The target is a DUF4288 domain-containing protein from Chloroflexota: MSPNCAECGANLSEGVSCQSIYESFLALEYTDYGYGEVHMLTVACFMIQHRRYSDEALIWIEQKLHDYFERGIPVDQIRRRAEIETDQTRRAWKVIRQADAPPLPEIAWSMTIVDVAANYQDAQSYCELVERWARITLHEMKPLLTKS

The starting design is a 67-residue minibinder: LKGLTPGQQLIADALLAYLRKELGVTEEDVERIPALYEVFREAVVEGFMSVPPFRRKVREALEEARR

A model of the two together, with the target as the first chain:
């Protein structure tokens, strides 16, 4: 009775969902902010792998991950930019994928949220795992991008 | 908030503990100050707000309430 997540393919324990794991990670951040150091990466990986982003947001978040890994821009600087750029009162596009949007292709992700949940032991190892998760997600997400 | 999933309840509990310990804000304050309630609801329901913007929005809501 270990169902796979229909969205990202993660092998889940009974009674556990990717959403519940994600919510536990967010709660950890408020308990020990060392877990929050990689907040943007945690959110990005979850949203990308669970197909929650609009096409516009996918293009946008791919660039933010690229900025982080290839240009070395600090996470808190990227977070501040993201906060401004995703403010619904200021942007022309929606972040969240709409129910009538075309389906995104399936990807066999090499690393999922379960791999983070099963292996972290403290805030430091959590951040290392989330960074690995984000790097893999960036490498594998190209089929989700629309060419327009 | 009503109808929270178990995970959302976990977030809500963590947020209330954070508010009490770090900002001196009680659950009663959240219930009676509309701007603060909305910040709290957003953080629990939207499920992607980090600590720094949450702290900033809570302070803004408290300042608004003092006016």
């Amino acid at each position: 009775m270990s169902p796979n997540c229909a969205e990202c393919g993660a092998n889940l324990s009974e009674g556990v969902s990717c959403q519940s794991i994600y919510e536990s990670f967010l709660a950890l951040e408020y308990t020990d902010y060392g877990y929050g150091e990689v907040h943007m990466l945690t959110v990005a990986c979850f949203m990308i792998q669970h197909r929650r982003y609009s096409d516009e947001a996918l293009i946008w978040i791919e660039q933010k991950l690229h900025d982080y890994f290839e240009r070395g821009i600090p996470v808190d600087q990227i977070r501040r930019r993201a906060e401004i750029e995703t403010d619904q009162t200021r942007r022309a596009w929606k972040v969240i994928r709409q129910a009538d949007a075309p389906p995104l292709p399936e990807i066999a992700w090499s690393m999922t949220i379960v791999d983070v949940a099963a292996n972290y032991q403290d805030a430091q190892s959590y951040c290392e795992l989330v960074e690995r998760w984000a790097r893999i997600t960036l490498h594998e997400m190209k089929p989700l991008l629309t060419k327009s | 908030l009503k109808g929270l999933t178990p995970g959302q309840q976990l977030i809500a509990d963590a947020l209330l503990a954070y508010l009490r310990k770090e900002l001196g804000v009680t659950e009663e304050d959240v219930e009676r100050i509309p701007a603060l309630y909305e910040v709290f609801r957003e953080a629990v329901v939207e499920g992607f707000m980090s600590v720094p913007p949450f702290r900033r929005k809570v302070r803004e809501a408290l300042e608004e309430a003092r006016r």

The site is mostly helical and centers on target Tyr30, which meets binder Leu15, Tyr18, Val51 and Phe54. The binder's first helix also lies along target Glu23, Ser24, Leu26 and Ala27. A binder loop hydrogen-bonds to target Tyr22 and His39, and the fourth helix reaches target Tyr33 and Glu83.

All structures and binding effects here are computed, not measured. Each round makes swaps in the best design so far, called the template.

## Round 1: F54D

F54D, in the fourth helix, is predicted to be harmful. Phe54 rests against target Tyr30, and with aspartate the binder has no reliable placement. A small, charged side chain is probably a poor substitute for an aromatic ring here.

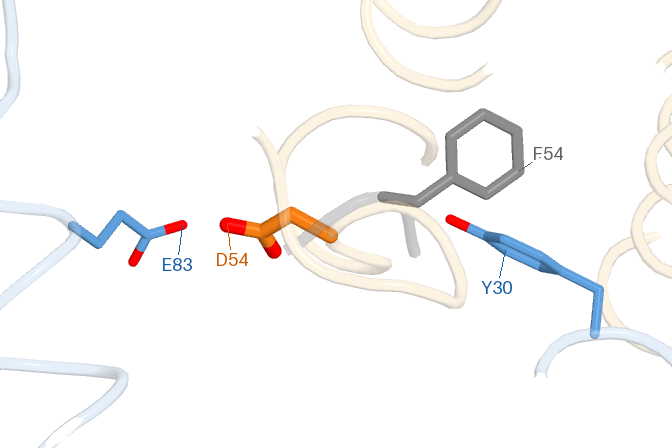
F54D laid onto the template's pose near target Tyr30 and Glu83, with the old side chain gray, the new one orange and target residues blue. Here and below, any dashes link polar atoms that lie close in one sampled model; some don't hold up in repeat predictions, and the text doesn't count them.

## Round 2: L10F+Y18A

L10F+Y18A scores below the template. In the first helix, Leu10 touches target Ser24 and Ala27, while Tyr18 touches target Tyr30. The variant cannot be placed confidently, and either added bulk at 10 or the missing ring at 18 could be responsible.

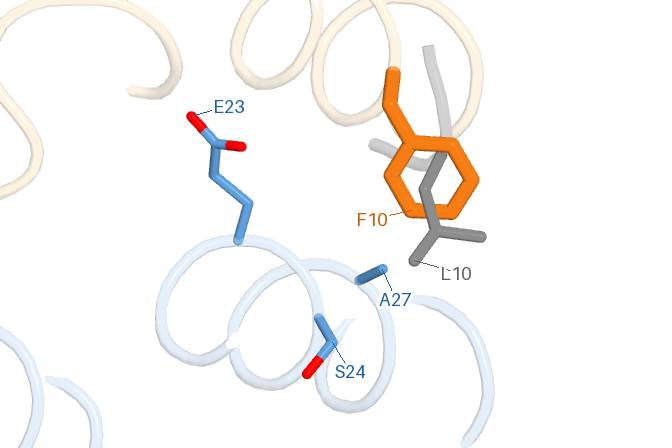
L10F beside target Glu23, Ser24 and Ala27.

## Round 3: L15I

L15I is predicted to bind more tightly and becomes the template. Both side chains reach from the first helix to target Tyr30. Binder Val51 gains contact with target Glu29, while binder Ser50 loses its backbone hydrogen bond to Tyr30. Isoleucine's different branching may settle the surrounding packing.

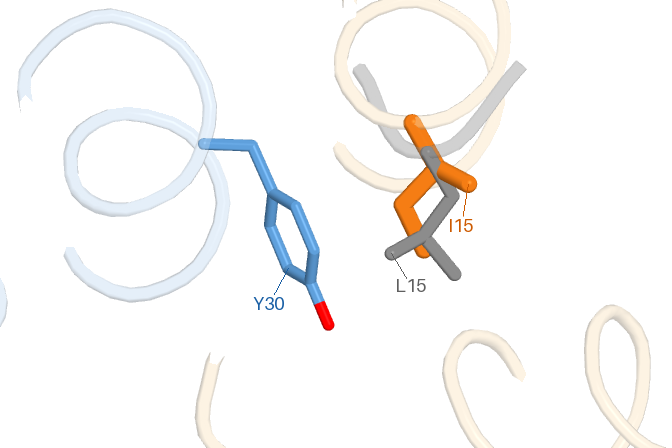
L15I beside target Tyr30.

## Round 4: L10F+F48I

With L10F+F48I, predicted affinity decreases sharply. In the template, Leu10 lies against target Ser24 and Ala27, and the loop's Phe48 meets target Val43 and Met47 while its backbone bonds to His39. No dependable complex emerges for the variant, so the two effects cannot be separated.

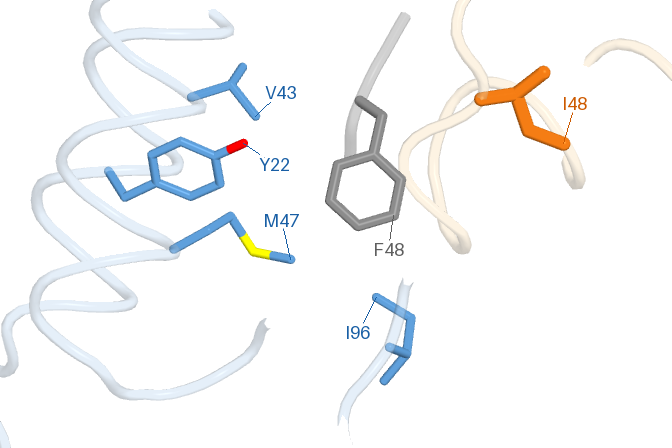
F48I laid onto the template's pose, with target Tyr22, Val43, Met47 and Ile96.

## Round 5: K21R+P53Y

K21R+P53Y is expected to be a much stronger binder, and both swaps carry forward. Lys21, in the first helix, has no steady partner, whereas arginine hydrogen-bonds to the backbone of target Tyr30. Pro53, in the fourth helix, only grazes target Arg79 and Glu83, whereas tyrosine packs against Glu83. Either longer side chain could account for the gain.

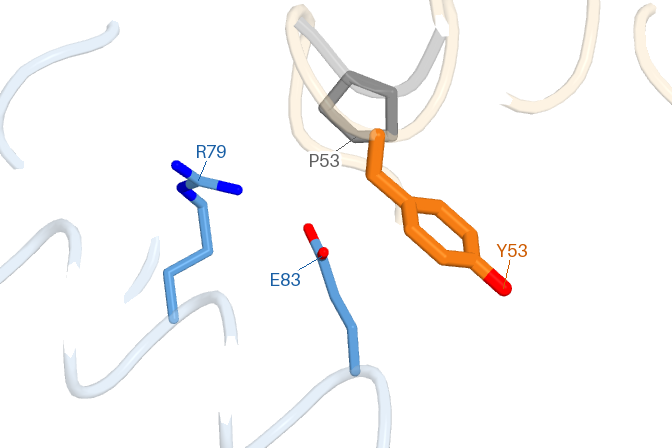
P53Y beside target Arg79 and Glu83.

## Round 6: G47P

G47P is predicted to be harmless but brings no gain, so the template stays. Proline keeps the loop's backbone hydrogen bond to target Tyr22 and touches target Leu26, which binder Ile11 no longer does. The two changes may cancel.

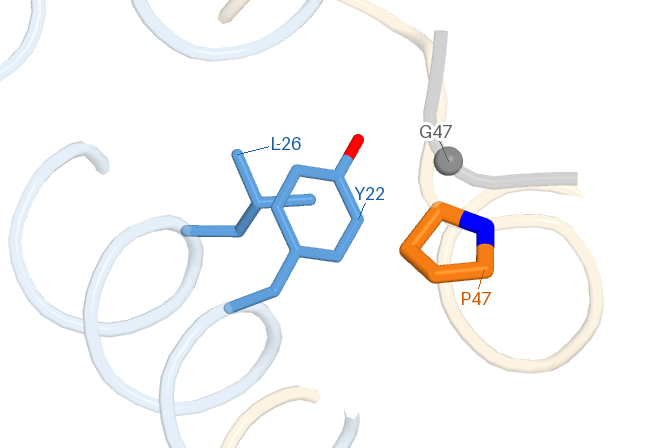
G47P beside target Tyr22 and Leu26.

## Round 7: R56A

R56A scores about level with the template and is not kept. Alanine removes the fourth helix's salt bridge to target Glu83 and makes no steady contact itself. The bridge seems to contribute little, as is common when water competes for the charges.

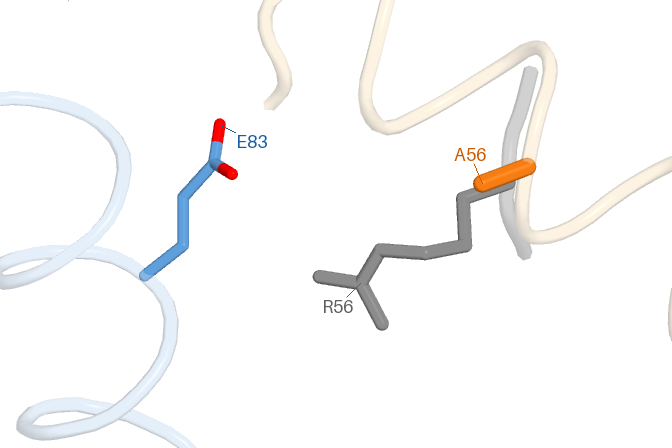
R56A beside target Glu83.

## Round 8: L10P

L10P is predicted to be very harmful. Leucine's packing against target Ser24 and Ala27 shrinks to a glancing touch on Ala27. Binder Ile11 also loses target Glu23, and binder Arg56 loses its salt bridge. Proline lacks a backbone amide hydrogen and probably distorts the first helix.

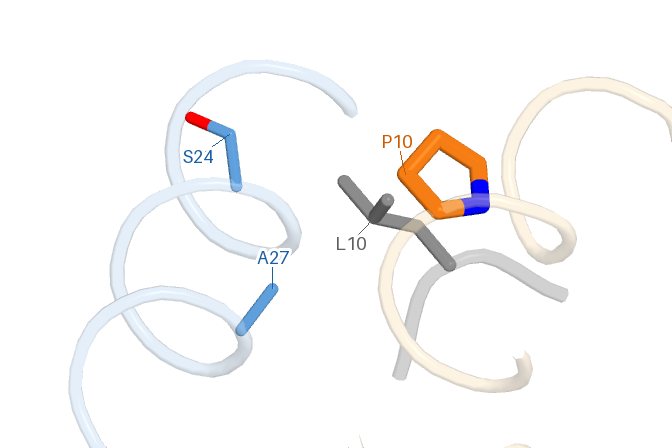
L10P beside target Ser24 and Ala27.

## Round 9: I11N+M49N

I11N+M49N is predicted to bind more weakly. Ile11 packs against target Glu23 and Leu26; asparagine touches Leu26 and Ala27 and hydrogen-bonds to the backbone of Glu23 and Ala27. Loop position 49 only brushes target Tyr30 and His39 either way. The new bonds may not repay the cost of burying a polar group, though neither swap is tested alone.

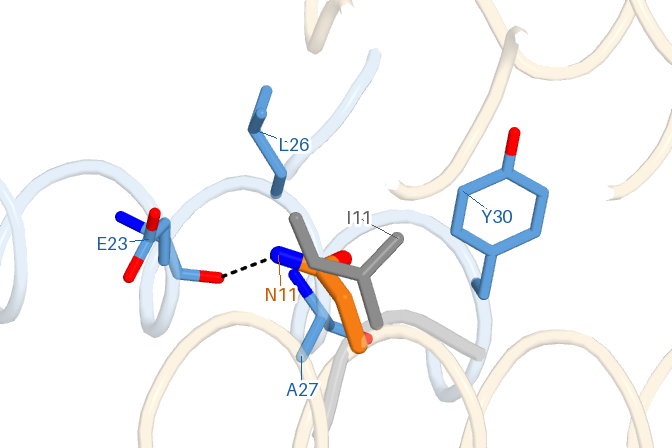
I11N among target Glu23, Leu26, Ala27 and Tyr30.

## Round 10: Y18N+F54D

Y18N+F54D scores far below the template. Both original rings lean on target Tyr30, and their small polar replacements leave no trustworthy binding arrangement. This fits a need for nonpolar cover around Tyr30, although the share due to Y18N is unknown.

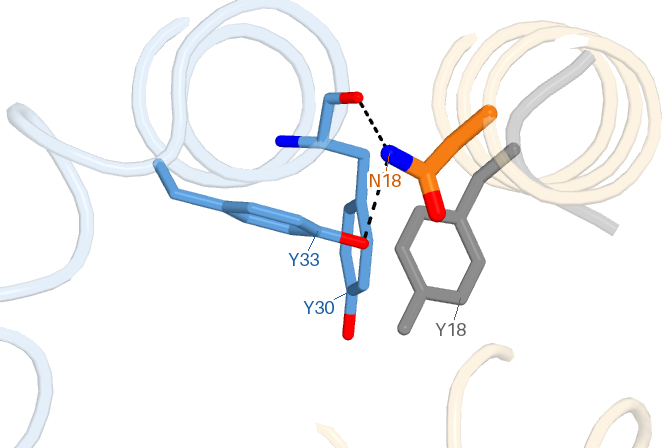
Y18N beside target Tyr30 and Tyr33.

## Round 11: G47A

G47A is expected to be a much weaker binder. Gly47 bonds through its backbone to target Tyr22, and with alanine the binder's position becomes uncertain. Since proline is tolerated here, size alone is no answer, and the contacts do not explain the difference.

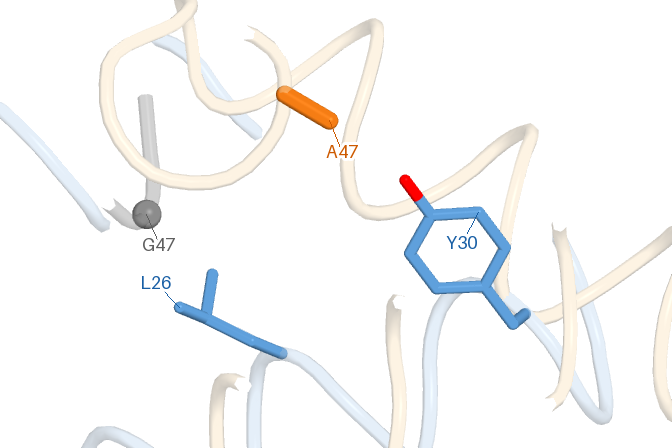
G47A laid onto the template's pose, with target Leu26 and Tyr30.

## Round 12: I11L

With I11L, predicted affinity increases, and the swap joins the template. Isoleucine touches target Glu23 and Leu26, while leucine spans Leu26, Ala27 and Tyr30. Binder Gln8 gains a backbone hydrogen bond to Glu23, and binder Leu10 lets go of Ala27. Leucine branches farther from the backbone, which may suit this nonpolar patch.

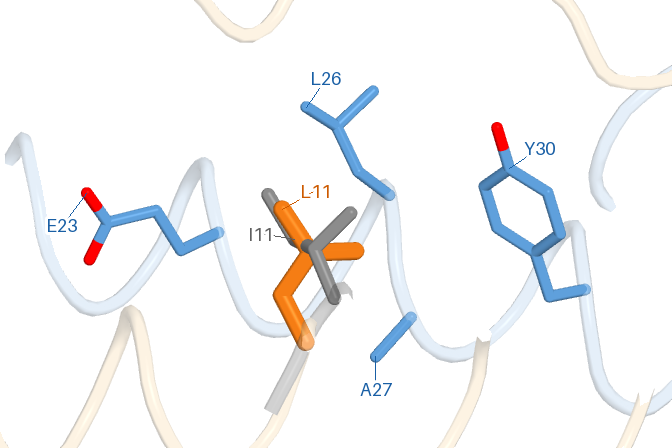
I11L among target Glu23, Leu26, Ala27 and Tyr30.

## Round 13: Y18L

Y18L leaves predicted affinity about the same, so tyrosine stays. Leucine keeps the contact with target Tyr30 and adds Tyr33, which binder Pro52 loses. Binder Leu10 and Phe48 regain target Ala27 and Val43, respectively. Position 18 apparently needs no ring to pack adequately.

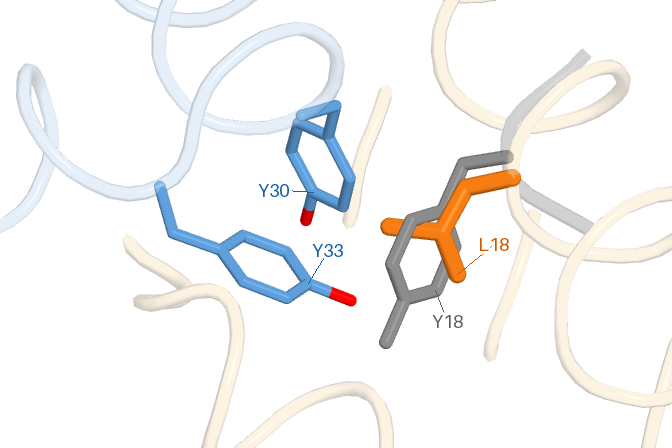
Y18L beside target Tyr30 and Tyr33.

## Round 14: V39I

V39I is predicted to be harmless, with no gain to carry forward. Neither side chain at this third-helix position makes steady contact with the target, which probably explains the indifference.

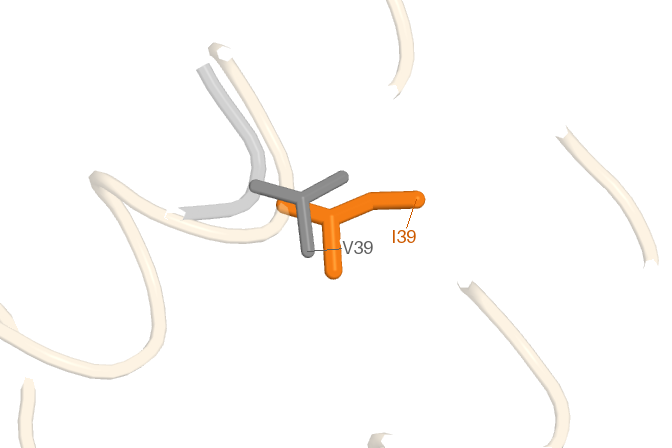
V39I, with no target residue close enough to draw.

## Round 15: Y18F+F48I

Y18F+F48I scores about the same as the template and is set aside. Phe18 still meets target Tyr30. Ile48 keeps the backbone bond to target His39 but gives up packing against Met47 and Ile96, and binder Pro52 loses target Tyr33. This tolerance casts suspicion on L10F in round 4, though the templates differ.

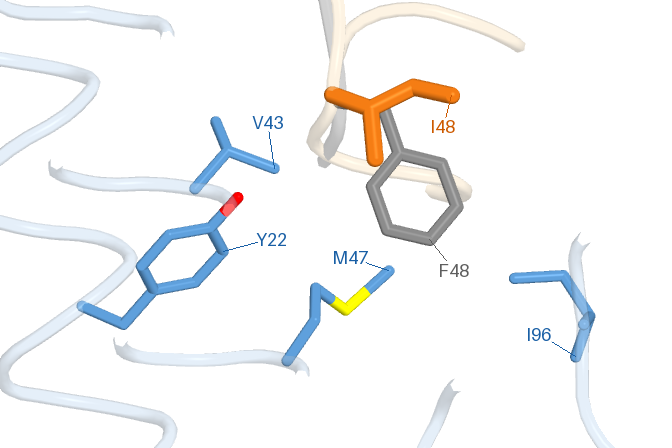
F48I with target Tyr22, Val43, Met47 and Ile96.

## Round 16: R21K+V51K

R21K+V51K is predicted to bind more weakly. Lys21 loses arginine's bond to the target Tyr30 backbone. In the fourth helix, Val51 packs against target Glu29, Tyr30 and Tyr33; lysine packs only against Tyr30 and bonds to Glu29's backbone. Binder Met49 gains a backbone bond to Tyr30, while binder Pro52 loses Tyr33. Either swap could cause the decline.

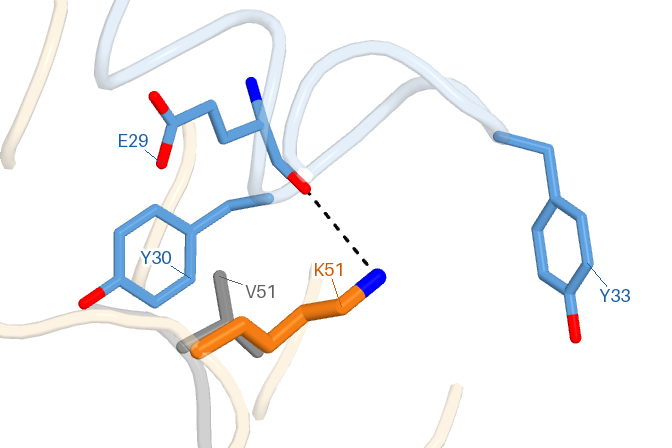
V51K beside target Glu29, Tyr30 and Tyr33.

## Round 17: G7Y

G7Y is predicted to be very harmful. Gly7, in the first helix, just skims target Ser20 and Glu23. Tyrosine packs against both, and binder Phe48 gains target Val43. These added contacts do not explain the drop, though the ring may crowd a close approach between helices.

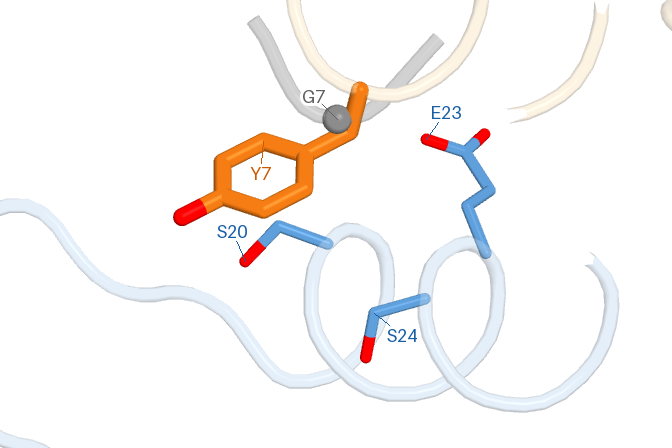
G7Y beside target Ser20, Glu23 and Ser24.

## What this target wants

The best design, L15I+K21R+P53Y+I11L from round 12, is predicted to bind far more tightly than the start: LKGLTPGQQLLADAILAYLRRELGVTEEDVERIPALYEVFREAVVEGFMSVPYFRRKVREALEEARR

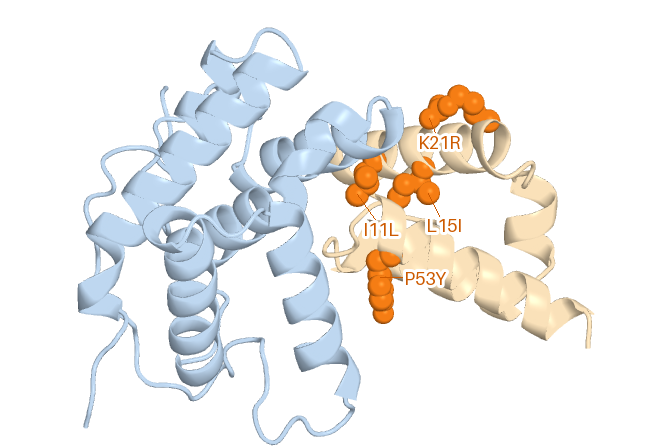
The final complex, with the target pale blue, the binder pale orange and side chains that differ from the start as orange spheres.

The predictions favor nonpolar packing around target Tyr30 and the neighboring Leu26 and Ala27. On the binder, that means leucine at 10 and 11, isoleucine at 15, valine at 51 and phenylalanine at 54, with tyrosine, leucine or phenylalanine at 18. Arg21 and Tyr53 are favored as a pair. The loop holds target Tyr22 and His39 through backbone hydrogen bonds, accepting glycine or proline at 47 and, in at least one setting, isoleucine at 48. The salt bridge from binder Arg56 appears dispensable.

The predictions argue against proline at 10, tyrosine in place of Gly7, alanine at 47 and aspartate at 54. On the weaker evidence of paired swaps, they also disfavor phenylalanine at 10, asparagine at 11, alanine or asparagine at 18, and lysine at 51.